# Redesigning a nanobody against an AbrB/MazE/SpoVT family protein

The target is a bacterial AbrB/MazE/SpoVT family DNA-binding domain-containing protein, and the sequence shown may be one domain of it.

Target sequence: MKIKRTSMLSGKERTMDLPVTDEQFAKFEAGALIQDAFPNLTDSQREFILTGSTDDEWDEAFGDEDEDDFEPIDGDIPAF

Starting nanobody, numbered sequentially along the chain: EVQLVESGGGLVQAGGSLRLSCVASGINVELAIAAWYRQPPGNERDWVATIGFFIEKDADSVKGRFTVSRDNAKNTLYLQMNSLEPEDTATYYCWDELAKIWGQGTLVTVSS

Predicted structure:
């Protein structure tokens, strides 16, 4: 099933093909905990349902990606 | 508005443990994607760890030693630091990805 979300990390619309059913979504929307509604999903897939963020976006925003073209502009990093 | 206040830093011996706190106001940590960074003396600010709703990522240098958590009732983020090494000496900062806000930092000194 294709799930479309707006990513909280990038603000971009993302679509993932997740192994979920309309019945699982009905349980989730009825108030079931996400891990109870979607016991077959990984933590990354559950994260996508809630935040719209993908593993690639997490790697880009945090972690081991090189900064050769990245310059954070959010203040606090002294420009000197 | 939005503020993050770190605490819990101090002097600790190598092999020791320390828990840092980041108290948030103006945001709800339950709905946050939050990170810890550190700035060693004379160096740039480095990413340490990030926590989302179900996943977390850690820098390789702290993997298996540091754990990020949150207490929604206290609106607080934690960084549990175990097996500390002198190389972990730095000012530690809390970061909220959605609000793009830094805390003021808390100094951790690890002595041999």
């Amino acid at each position: 099933m294709k799930i479309k979300r707006t990513s909280m990390l990038s603000g971009k619309e993302r679509t993932m093909d997740l192994p979920v059913t309309d019945e699982q979504f009905a349980k989730f929307e009825a108030g079931a905990l996400i891990q109870d509604a979607f016991p077959n999903l990984t933590d990354s897939q559950r994260e996508f349902i809630l935040t719209g963020s993908t593993d690639d976006e997490w790697d880009e925003a945090f972690g081991d990606e090189d900064e050769d073209d990245f310059e954070p502009i959010d203040g606090d990093i002294p420009a000197f | 508005e939005v503020q993050l206040v770190e605490s819990g830093g101090g002097l600790v011996q190598a092999g020791g443990s320390l828990r840092l706190s980041c108290v948030a106001s103006g945001i709800n940590v339950e709905l946050a994607i939050a990170a810890w960074y550190r700035q060693p003396p004379g160096n740039e600010r480095d990413w340490v760890a990030t926590i989302g709703f179900f996943i977390e990522k850690d820098a390789d240098s702290v993997k298996g030693r540091f754990t990020v958590s949150r207490d929604n009732a206290k609106n607080t983020l934690y960084l549990q630091m175990n097996s500390l090494e002198p190389e972990d000496t730095a000012t530690y900062y809390c970061w909220d990805e959605l609000a793009k806000i830094w805390g003021q930092g808390t100094l951790v000194t690890v002595s041999s």

Every structure and every outcome below is computed by structure prediction, and none has been confirmed by experiment.

## Step 1: L31F + F53G + I55F

The first step made three replacements in the starting design, L31F in CDR1 and F53G and I55F in CDR2, and the variant was predicted to bind worse. The starting design remained the parent. In it, L31 had no steady contact with the target. F53 packed against target L50 and T51, while I55 packed against D43, S44, E47 and W58; the backbones of both binder residues hydrogen-bonded to E47. The variant's placement was too uncertain to show what replaced these contacts. Glycine has no side chain to fill the space F53 occupied, which may have contributed, but the three effects cannot be separated.

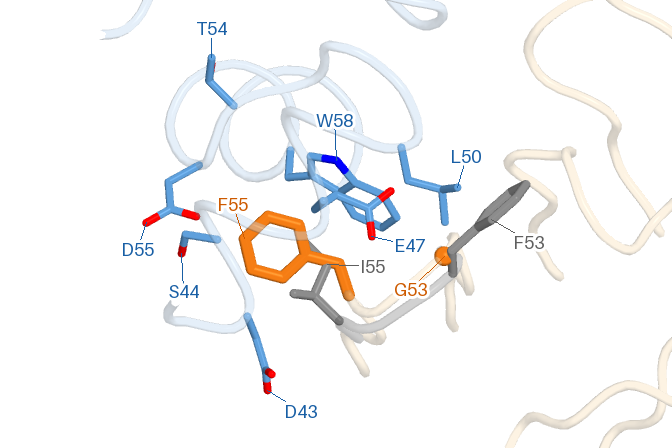
Close-up of I55F and F53G, with the old side chains in gray, the new ones in orange and target residues D43, S44, E47, L50, T54, D55 and W58 in blue. Dashes in these pictures mark polar contacts in a single prediction; the text follows the consensus of the predictions, so the two can differ.

## Step 2: G52V + I55T

Two neighboring CDR2 positions changed here, G52V and I55T, and the predicted effect was negative. The starting design was kept as the parent. G52 had only slight contact with target E47 and W58, whereas I55 was buried among D43, S44, E47 and W58. No reliable placement emerged for the variant, so its new contacts are unknown. Threonine is smaller and more polar than isoleucine, and probably a weaker partner for the aromatic W58, though G52V may share the blame.

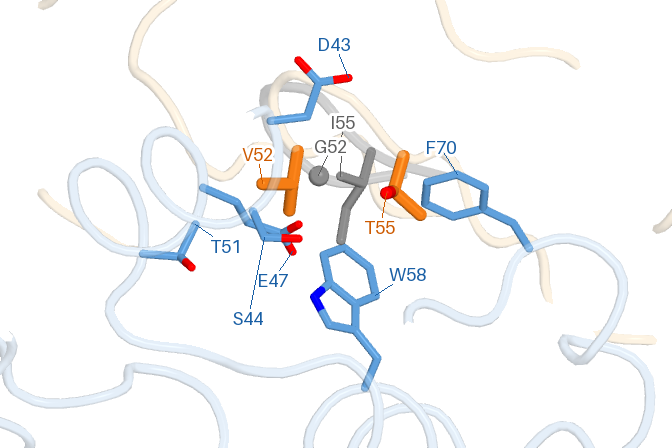
Close-up of I55T and G52V, with target residues D43, S44, E47, T51, W58 and F70.

## Step 3: E97N + L98K

This step replaced two adjacent CDR3 residues, E97N and L98K, and the pair was predicted to bind better. The variant became the new parent. E97 had packed against target L9 and F62, and L98 against M8. After the change, the N97 side chain hydrogen-bonded to the backbone of M8, and K98 had no steady contact. Elsewhere in the binder, A32 now packed on M8 and W95 on F62. The target is rich in acidic residues, so exchanging a negative charge for a neutral side chain, and a neutral one for a positive charge, may have eased repulsion. Which replacement mattered more is unresolved.

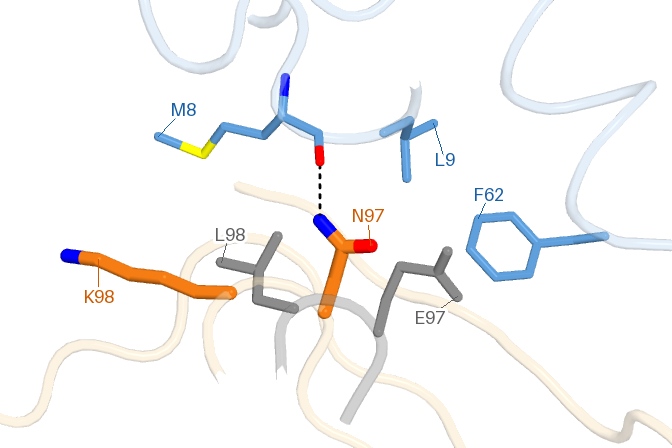
Close-up of E97N and L98K, with target residues M8, L9 and F62.

## Step 4: I51S + I55F

With the CDR2 replacements I51S and I55F, the variant was computed to be much less favorable than the parent, which was retained. I51 only grazed target W58, but I55 still packed against D43, S44, E47 and W58, with its backbone hydrogen-bonded to E47. The variant had no dependable pose. Phenylalanine is nonpolar like isoleucine but larger and flat, so it may not fit the same space; the polar serine at 51 could equally have done the harm.

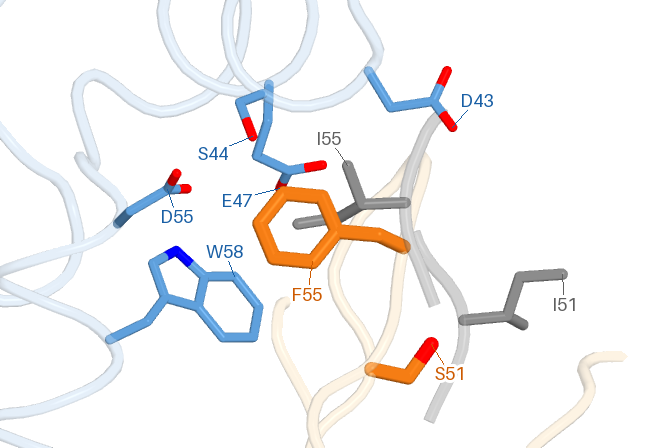
Close-up of I55F and I51S, with target residues D43, S44, E47, D55 and W58.

## Step 5: I51L + G52N

The next two replacements, I51L and G52N, sat side by side in CDR2, and together they were predicted to be strongly deleterious. The parent did not change. Both original residues touched the target only lightly, I51 at W58 and G52 at E47 and W58. Those few contacts do not explain so large a predicted loss, and the variant's own contacts could not be assigned with confidence. One possibility is that asparagine was too bulky for a place where glycine had no side chain.

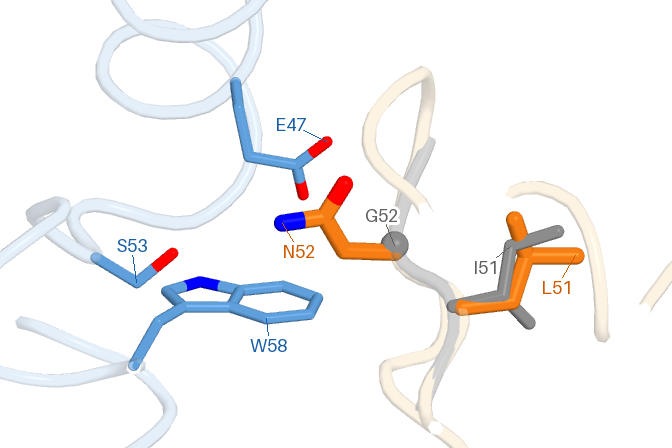
Close-up of G52N and I51L, with the variant laid onto the earlier design's pose and target residues E47, S53 and W58.

## Step 6: A32W + F53S + K57E

One CDR1 replacement, A32W, was joined by two in CDR2, F53S and K57E, and the variant was predicted to bind far worse. The parent was kept. A32 had packed on target M8 and F53 on L50 and T51. K57 had formed a salt bridge with D59, and its side chain had hydrogen-bonded to the backbone of F62. The variant could not be placed reliably. K57E puts a negative charge where the parent's positive one faced an acidic residue, so repulsion is a likely contributor, though not an isolated one.

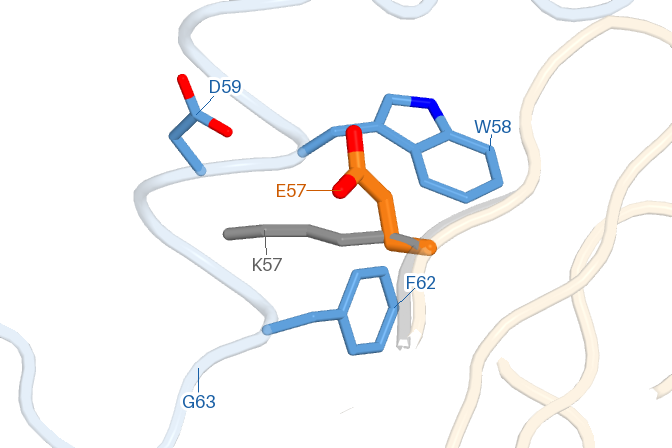
Close-up of K57E, with the variant laid onto the earlier design's pose and target residues W58, D59, F62 and G63.

## Step 7: T50V + K57H

T50V and K57H, both in CDR2, were predicted to be deleterious in combination, and the parent stayed in place. V50 kept the contacts of T50 with target W58 and F62. H57 packed on the same two residues but lost both the salt bridge to D59 and the hydrogen bond to the backbone of F62. Further contacts disappeared around them: I33 and W95 no longer packed on F62, nor W47 on G63. Histidine carries a positive charge less dependably than lysine, which may explain part of the predicted loss.

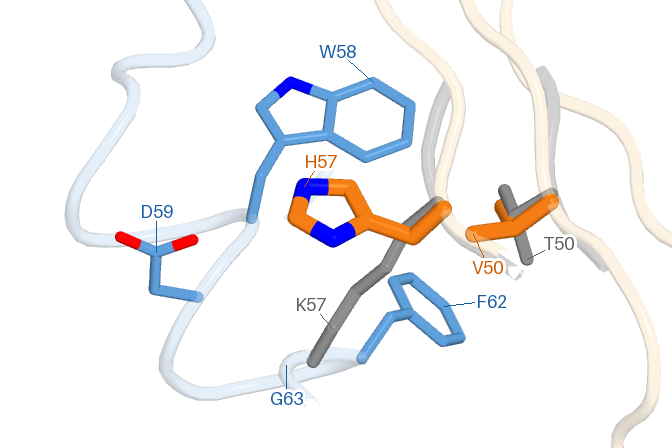
Close-up of K57H and T50V, with the old binder laid onto the new pose and target residues W58, D59, F62 and G63.

## Step 8: T50D + F54L

This CDR2 pair, T50D and F54L, was computed to be far less favorable, leaving the parent unchanged. T50 had packed on target W58 and F62. F54 had reached across I34, Q35, D43, R46 and L50, with its backbone hydrogen-bonded to E47. No trustworthy pose was available for the variant. Aspartate brings a negative charge to a position flanked by two aromatic target residues, an unfavorable exchange on simple polarity grounds. The contribution of F54L cannot be judged from this pair.

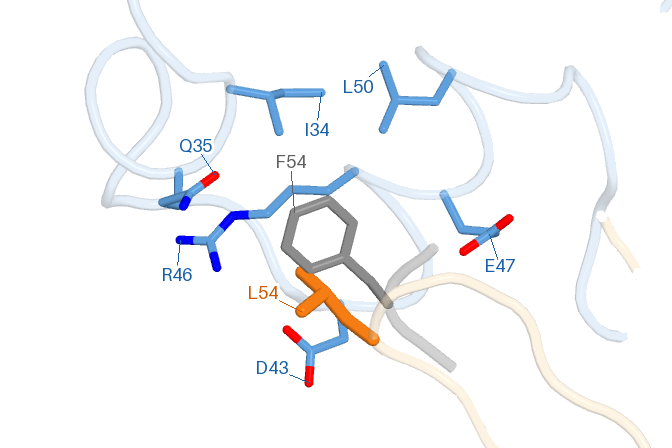
Close-up of F54L, with the variant laid onto the earlier design's pose and target residues I34, Q35, D43, R46, E47 and L50.

## Step 9: G52A + W95S

G52A in CDR2 was combined with W95S in CDR3, and the predicted effect was negative and large. The parent carried on. G52 made only slight contact with target E47 and W58, while W95 packed on F62. The variant's interface was not modelled with confidence. Serine is small and polar and cannot replace the broad aromatic surface of tryptophan against F62, so that loss is a plausible cause, with G52A as a possible partner.

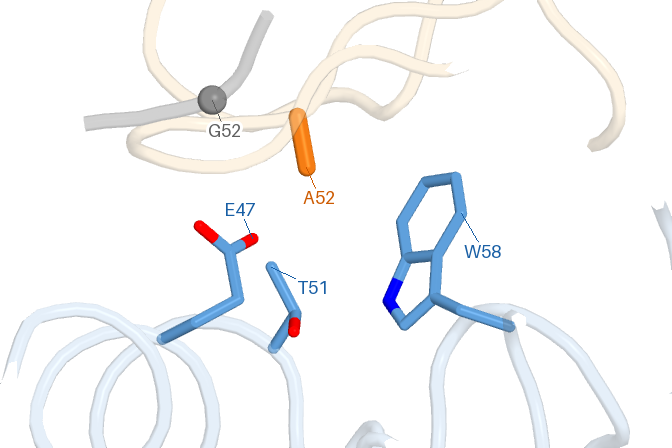
Close-up of G52A, with target residues E47, T51 and W58.

## Step 10: G52R + F53M

Adjacent CDR2 replacements G52R and F53M were predicted to bind far worse than the parent, which was not replaced. In the parent, G52 touched target E47 and W58 lightly, and F53 packed on L50 and T51 while its backbone hydrogen-bonded to E47. The variant's pose was unreliable. Arginine's positive charge might have been expected to suit acidic E47, but its size may have been too much for this tight spot. Methionine remained nonpolar, and its own effect is unknown.

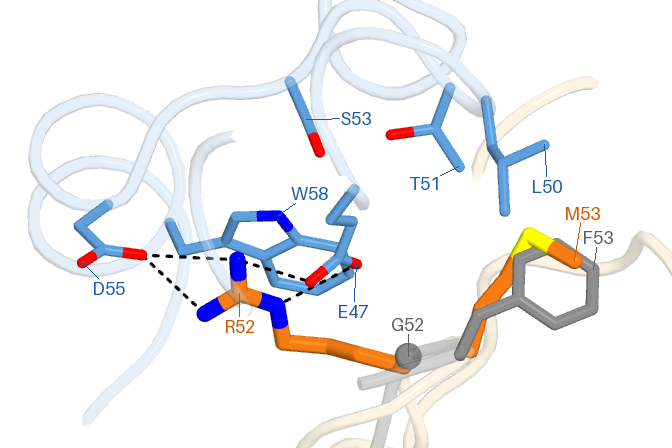
Close-up of F53M and G52R, with target residues E47, L50, T51, S53, D55 and W58.

## Step 11: F53A + K57R + A59P

Three CDR2 replacements, F53A, K57R and A59P, were together predicted to be deleterious, and the parent was retained. A53 kept its backbone hydrogen bond to target E47 and its packing on L50, but lost T51. R57 held a salt bridge with D59, added one with D55 and packed on W58, yet the hydrogen bond to the backbone of F62 was gone. P59 lost A59's slight contact with D64, and I55 no longer packed on S44. Alanine's small side chain leaves less nonpolar surface at 53, which may have outweighed the extra salt bridge.

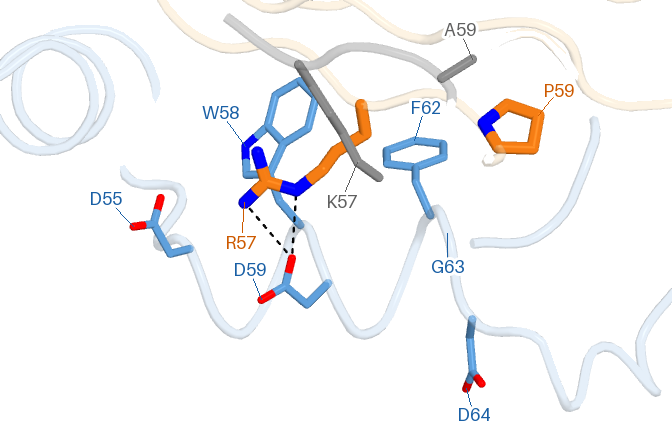
Close-up of K57R and A59P, with target residues D55, W58, D59, F62, G63 and D64.

## Step 12: I51Y + G52R + F54D

I51Y, G52R and F54D altered three CDR2 positions at once, and the variant was computed to be far less favorable. The parent remained. I51 and G52 had made only light contacts, but F54 had packed on target I34, Q35, D43, R46 and L50. The replacements had no confident placement. Aspartate gives up F54's nonpolar surface and adds a negative charge near D43 and E47, so it probably hurt, although the bulky changes at 51 and 52 may have done so too.

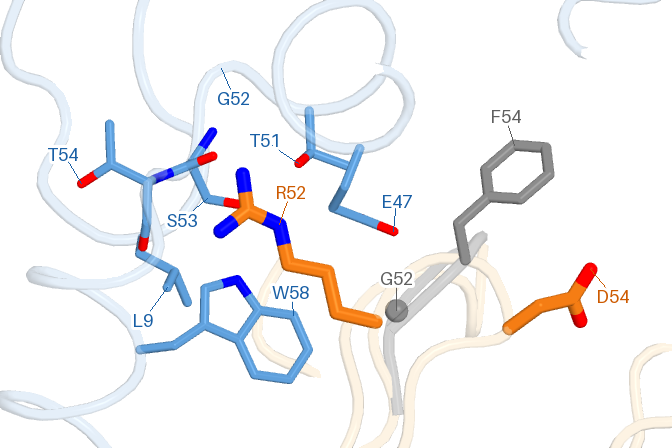
Close-up of F54D and G52R, with the variant laid onto the earlier design's pose and target residues L9, E47, T51, G52, S53, T54 and W58.

## Step 13: F53L + F54V + A99S

F53L and F54V in CDR2 were made with A99S in CDR3, and the variant was predicted to bind far better, so it became the new parent. L53 preserved every contact of F53: packing on target L50 and T51, and a backbone hydrogen bond to E47. V54 packed on D43, R46 and E47 and kept its own backbone bond to E47, but gave up I34, Q35 and L50. Position 99 had no steady contact before or after. I33 gained M8, while A32 lost M8 and I55 lost S44. The contact changes do not account for the size of the gain; smaller nonpolar side chains may simply fit better here.

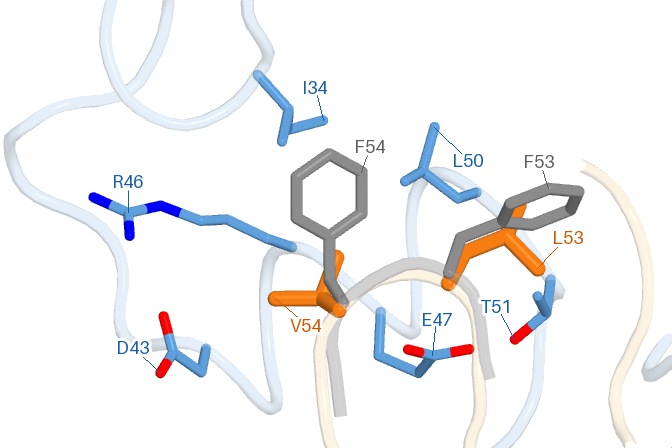
Close-up of F54V and F53L, with the old binder laid onto the new pose and target residues I34, D43, R46, E47, L50 and T51.

## Step 14: E56S + D58Y

The CDR2 replacements E56S and D58Y were predicted to be beneficial together, and the variant became the parent. Neither original residue had a steady target contact. S56 only brushed target W58, Y58 had no steady contact, and the binder's modelled pose shifted. Direct contacts therefore explain little. Both replacements removed a negative charge from a binder facing an acidic target, so reduced repulsion is a reasonable inference, without showing which one mattered.

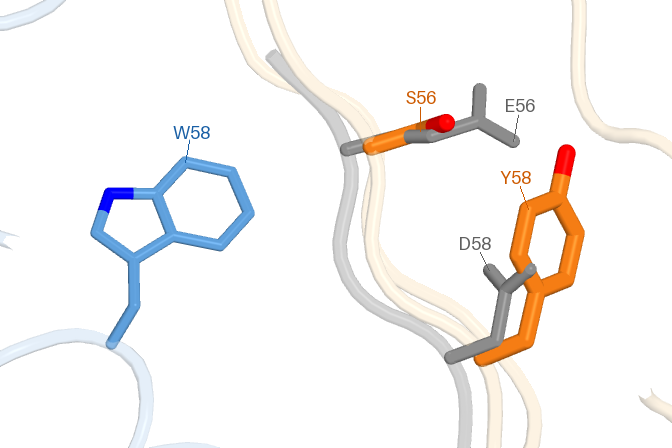
Close-up of E56S and D58Y, with target residue W58.

## Step 15: G52A + L53F

G52A and L53F, neighbors in CDR2, were predicted to bind far worse, and the parent was kept. A52 packed on target W58, where G52 had made slight contact with E47 and W58. F53 retained L50, T51 and the backbone hydrogen bond to E47, and added M8. The variant thus had more packing yet a much poorer prediction, which its contacts do not explain. The pose also shifted, and the added bulk at one or both positions may have been poorly accommodated.

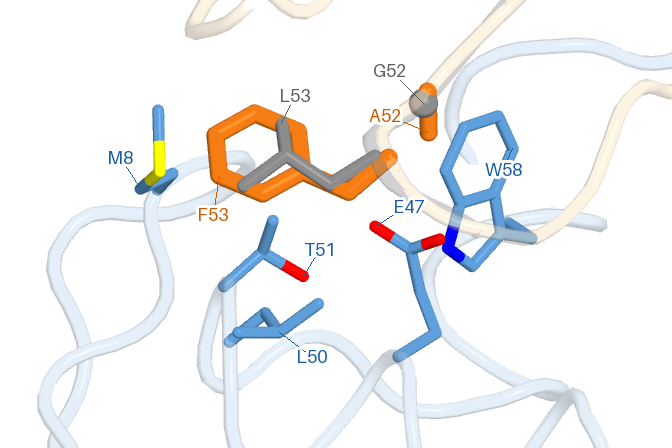
Close-up of L53F and G52A, with target residues M8, E47, L50, T51 and W58.

## Step 16: S56T + N97Y

S56T in CDR2 and N97Y in CDR3 were computed to be strongly unfavorable as a pair, and the parent stood. T56 lost the slight contact of S56 with target W58. Y97 exchanged the side-chain hydrogen bond to the backbone of M8 for one to the backbone of L9, and packed on L9 and F62. The pose shifted, and K57 lost its hydrogen bond to the backbone of F62. Tyrosine is much larger than asparagine, so its new contacts may have come at the expense of others.

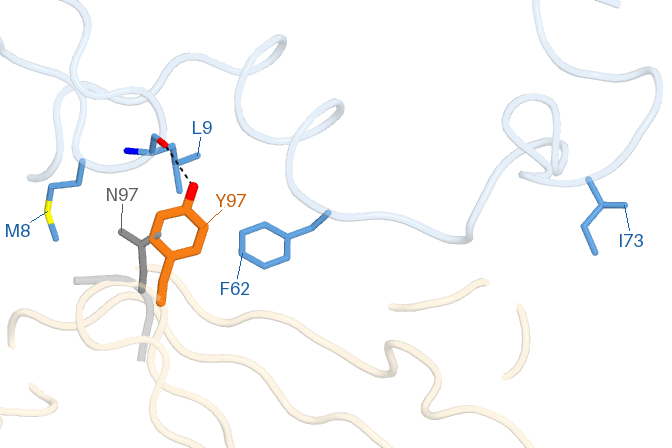
Close-up of N97Y, with target residues M8, L9, F62 and I73.

## The final design

The best design overall was the variant from step 14, predicted to bind far better than the starting nanobody. It carries F53L, F54V, E56S, D58Y, E97N, L98K and A99S.

Final nanobody: EVQLVESGGGLVQAGGSLRLSCVASGINVELAIAAWYRQPPGNERDWVATIGLVISKYADSVKGRFTVSRDNAKNTLYLQMNSLEPEDTATYYCWDNKSKIWGQGTLVTVSS

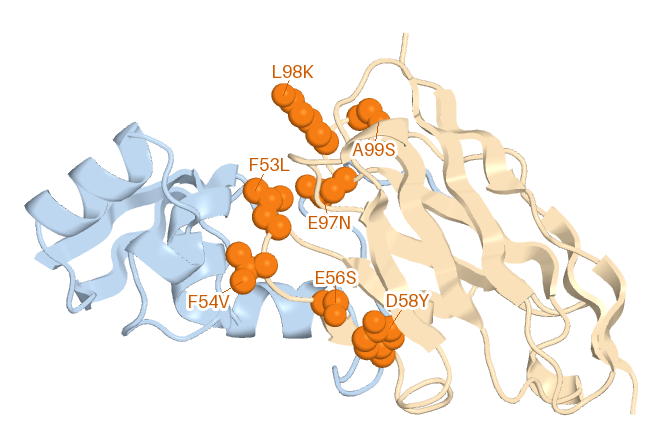
The whole final complex, with the target in pale blue, the binder in pale orange and the side chains that differ from the start as orange spheres.

## What this target wants from a binder

The predictions favor a CDR2 that presents medium-sized nonpolar side chains to the target's helices. L53 against L50 and T51, V54 against D43, R46 and E47, and I55 against D43, E47 and W58 form the center of the modelled interface, and all three backbones hydrogen-bond to E47. Glycine, serine, alanine, methionine and phenylalanine at 53 all appeared in variants that fared worse than their parents, as did phenylalanine and threonine at 55, though always alongside other replacements. At 54, aspartate and leucine also appeared only in poorer combinations, so leucine itself is not ruled out.

Position 57 favors lysine, which pairs with acidic D59 and reaches the backbone of F62. Glutamate, histidine and arginine all came with worse predictions, so positive charge alone may not be enough. Around it, T50 and W95 meet the aromatic surface of W58 and F62, where a nonpolar or aromatic face seems useful and aspartate or serine looks risky. In CDR3, N97 is favored for its hydrogen bond to the backbone of M8.

G52 is best left alone on this evidence: every variant that changed it, whether to a small, large, polar or charged residue, was predicted to be worse. I51 shows the same pattern over fewer attempts. Finally, the target's acidity argues against needless negative charge on the binder. Both improved combinations that removed such charge fit that view, and D60, which still lies near target D64, is a remaining like-charge contact whose replacement was never tested.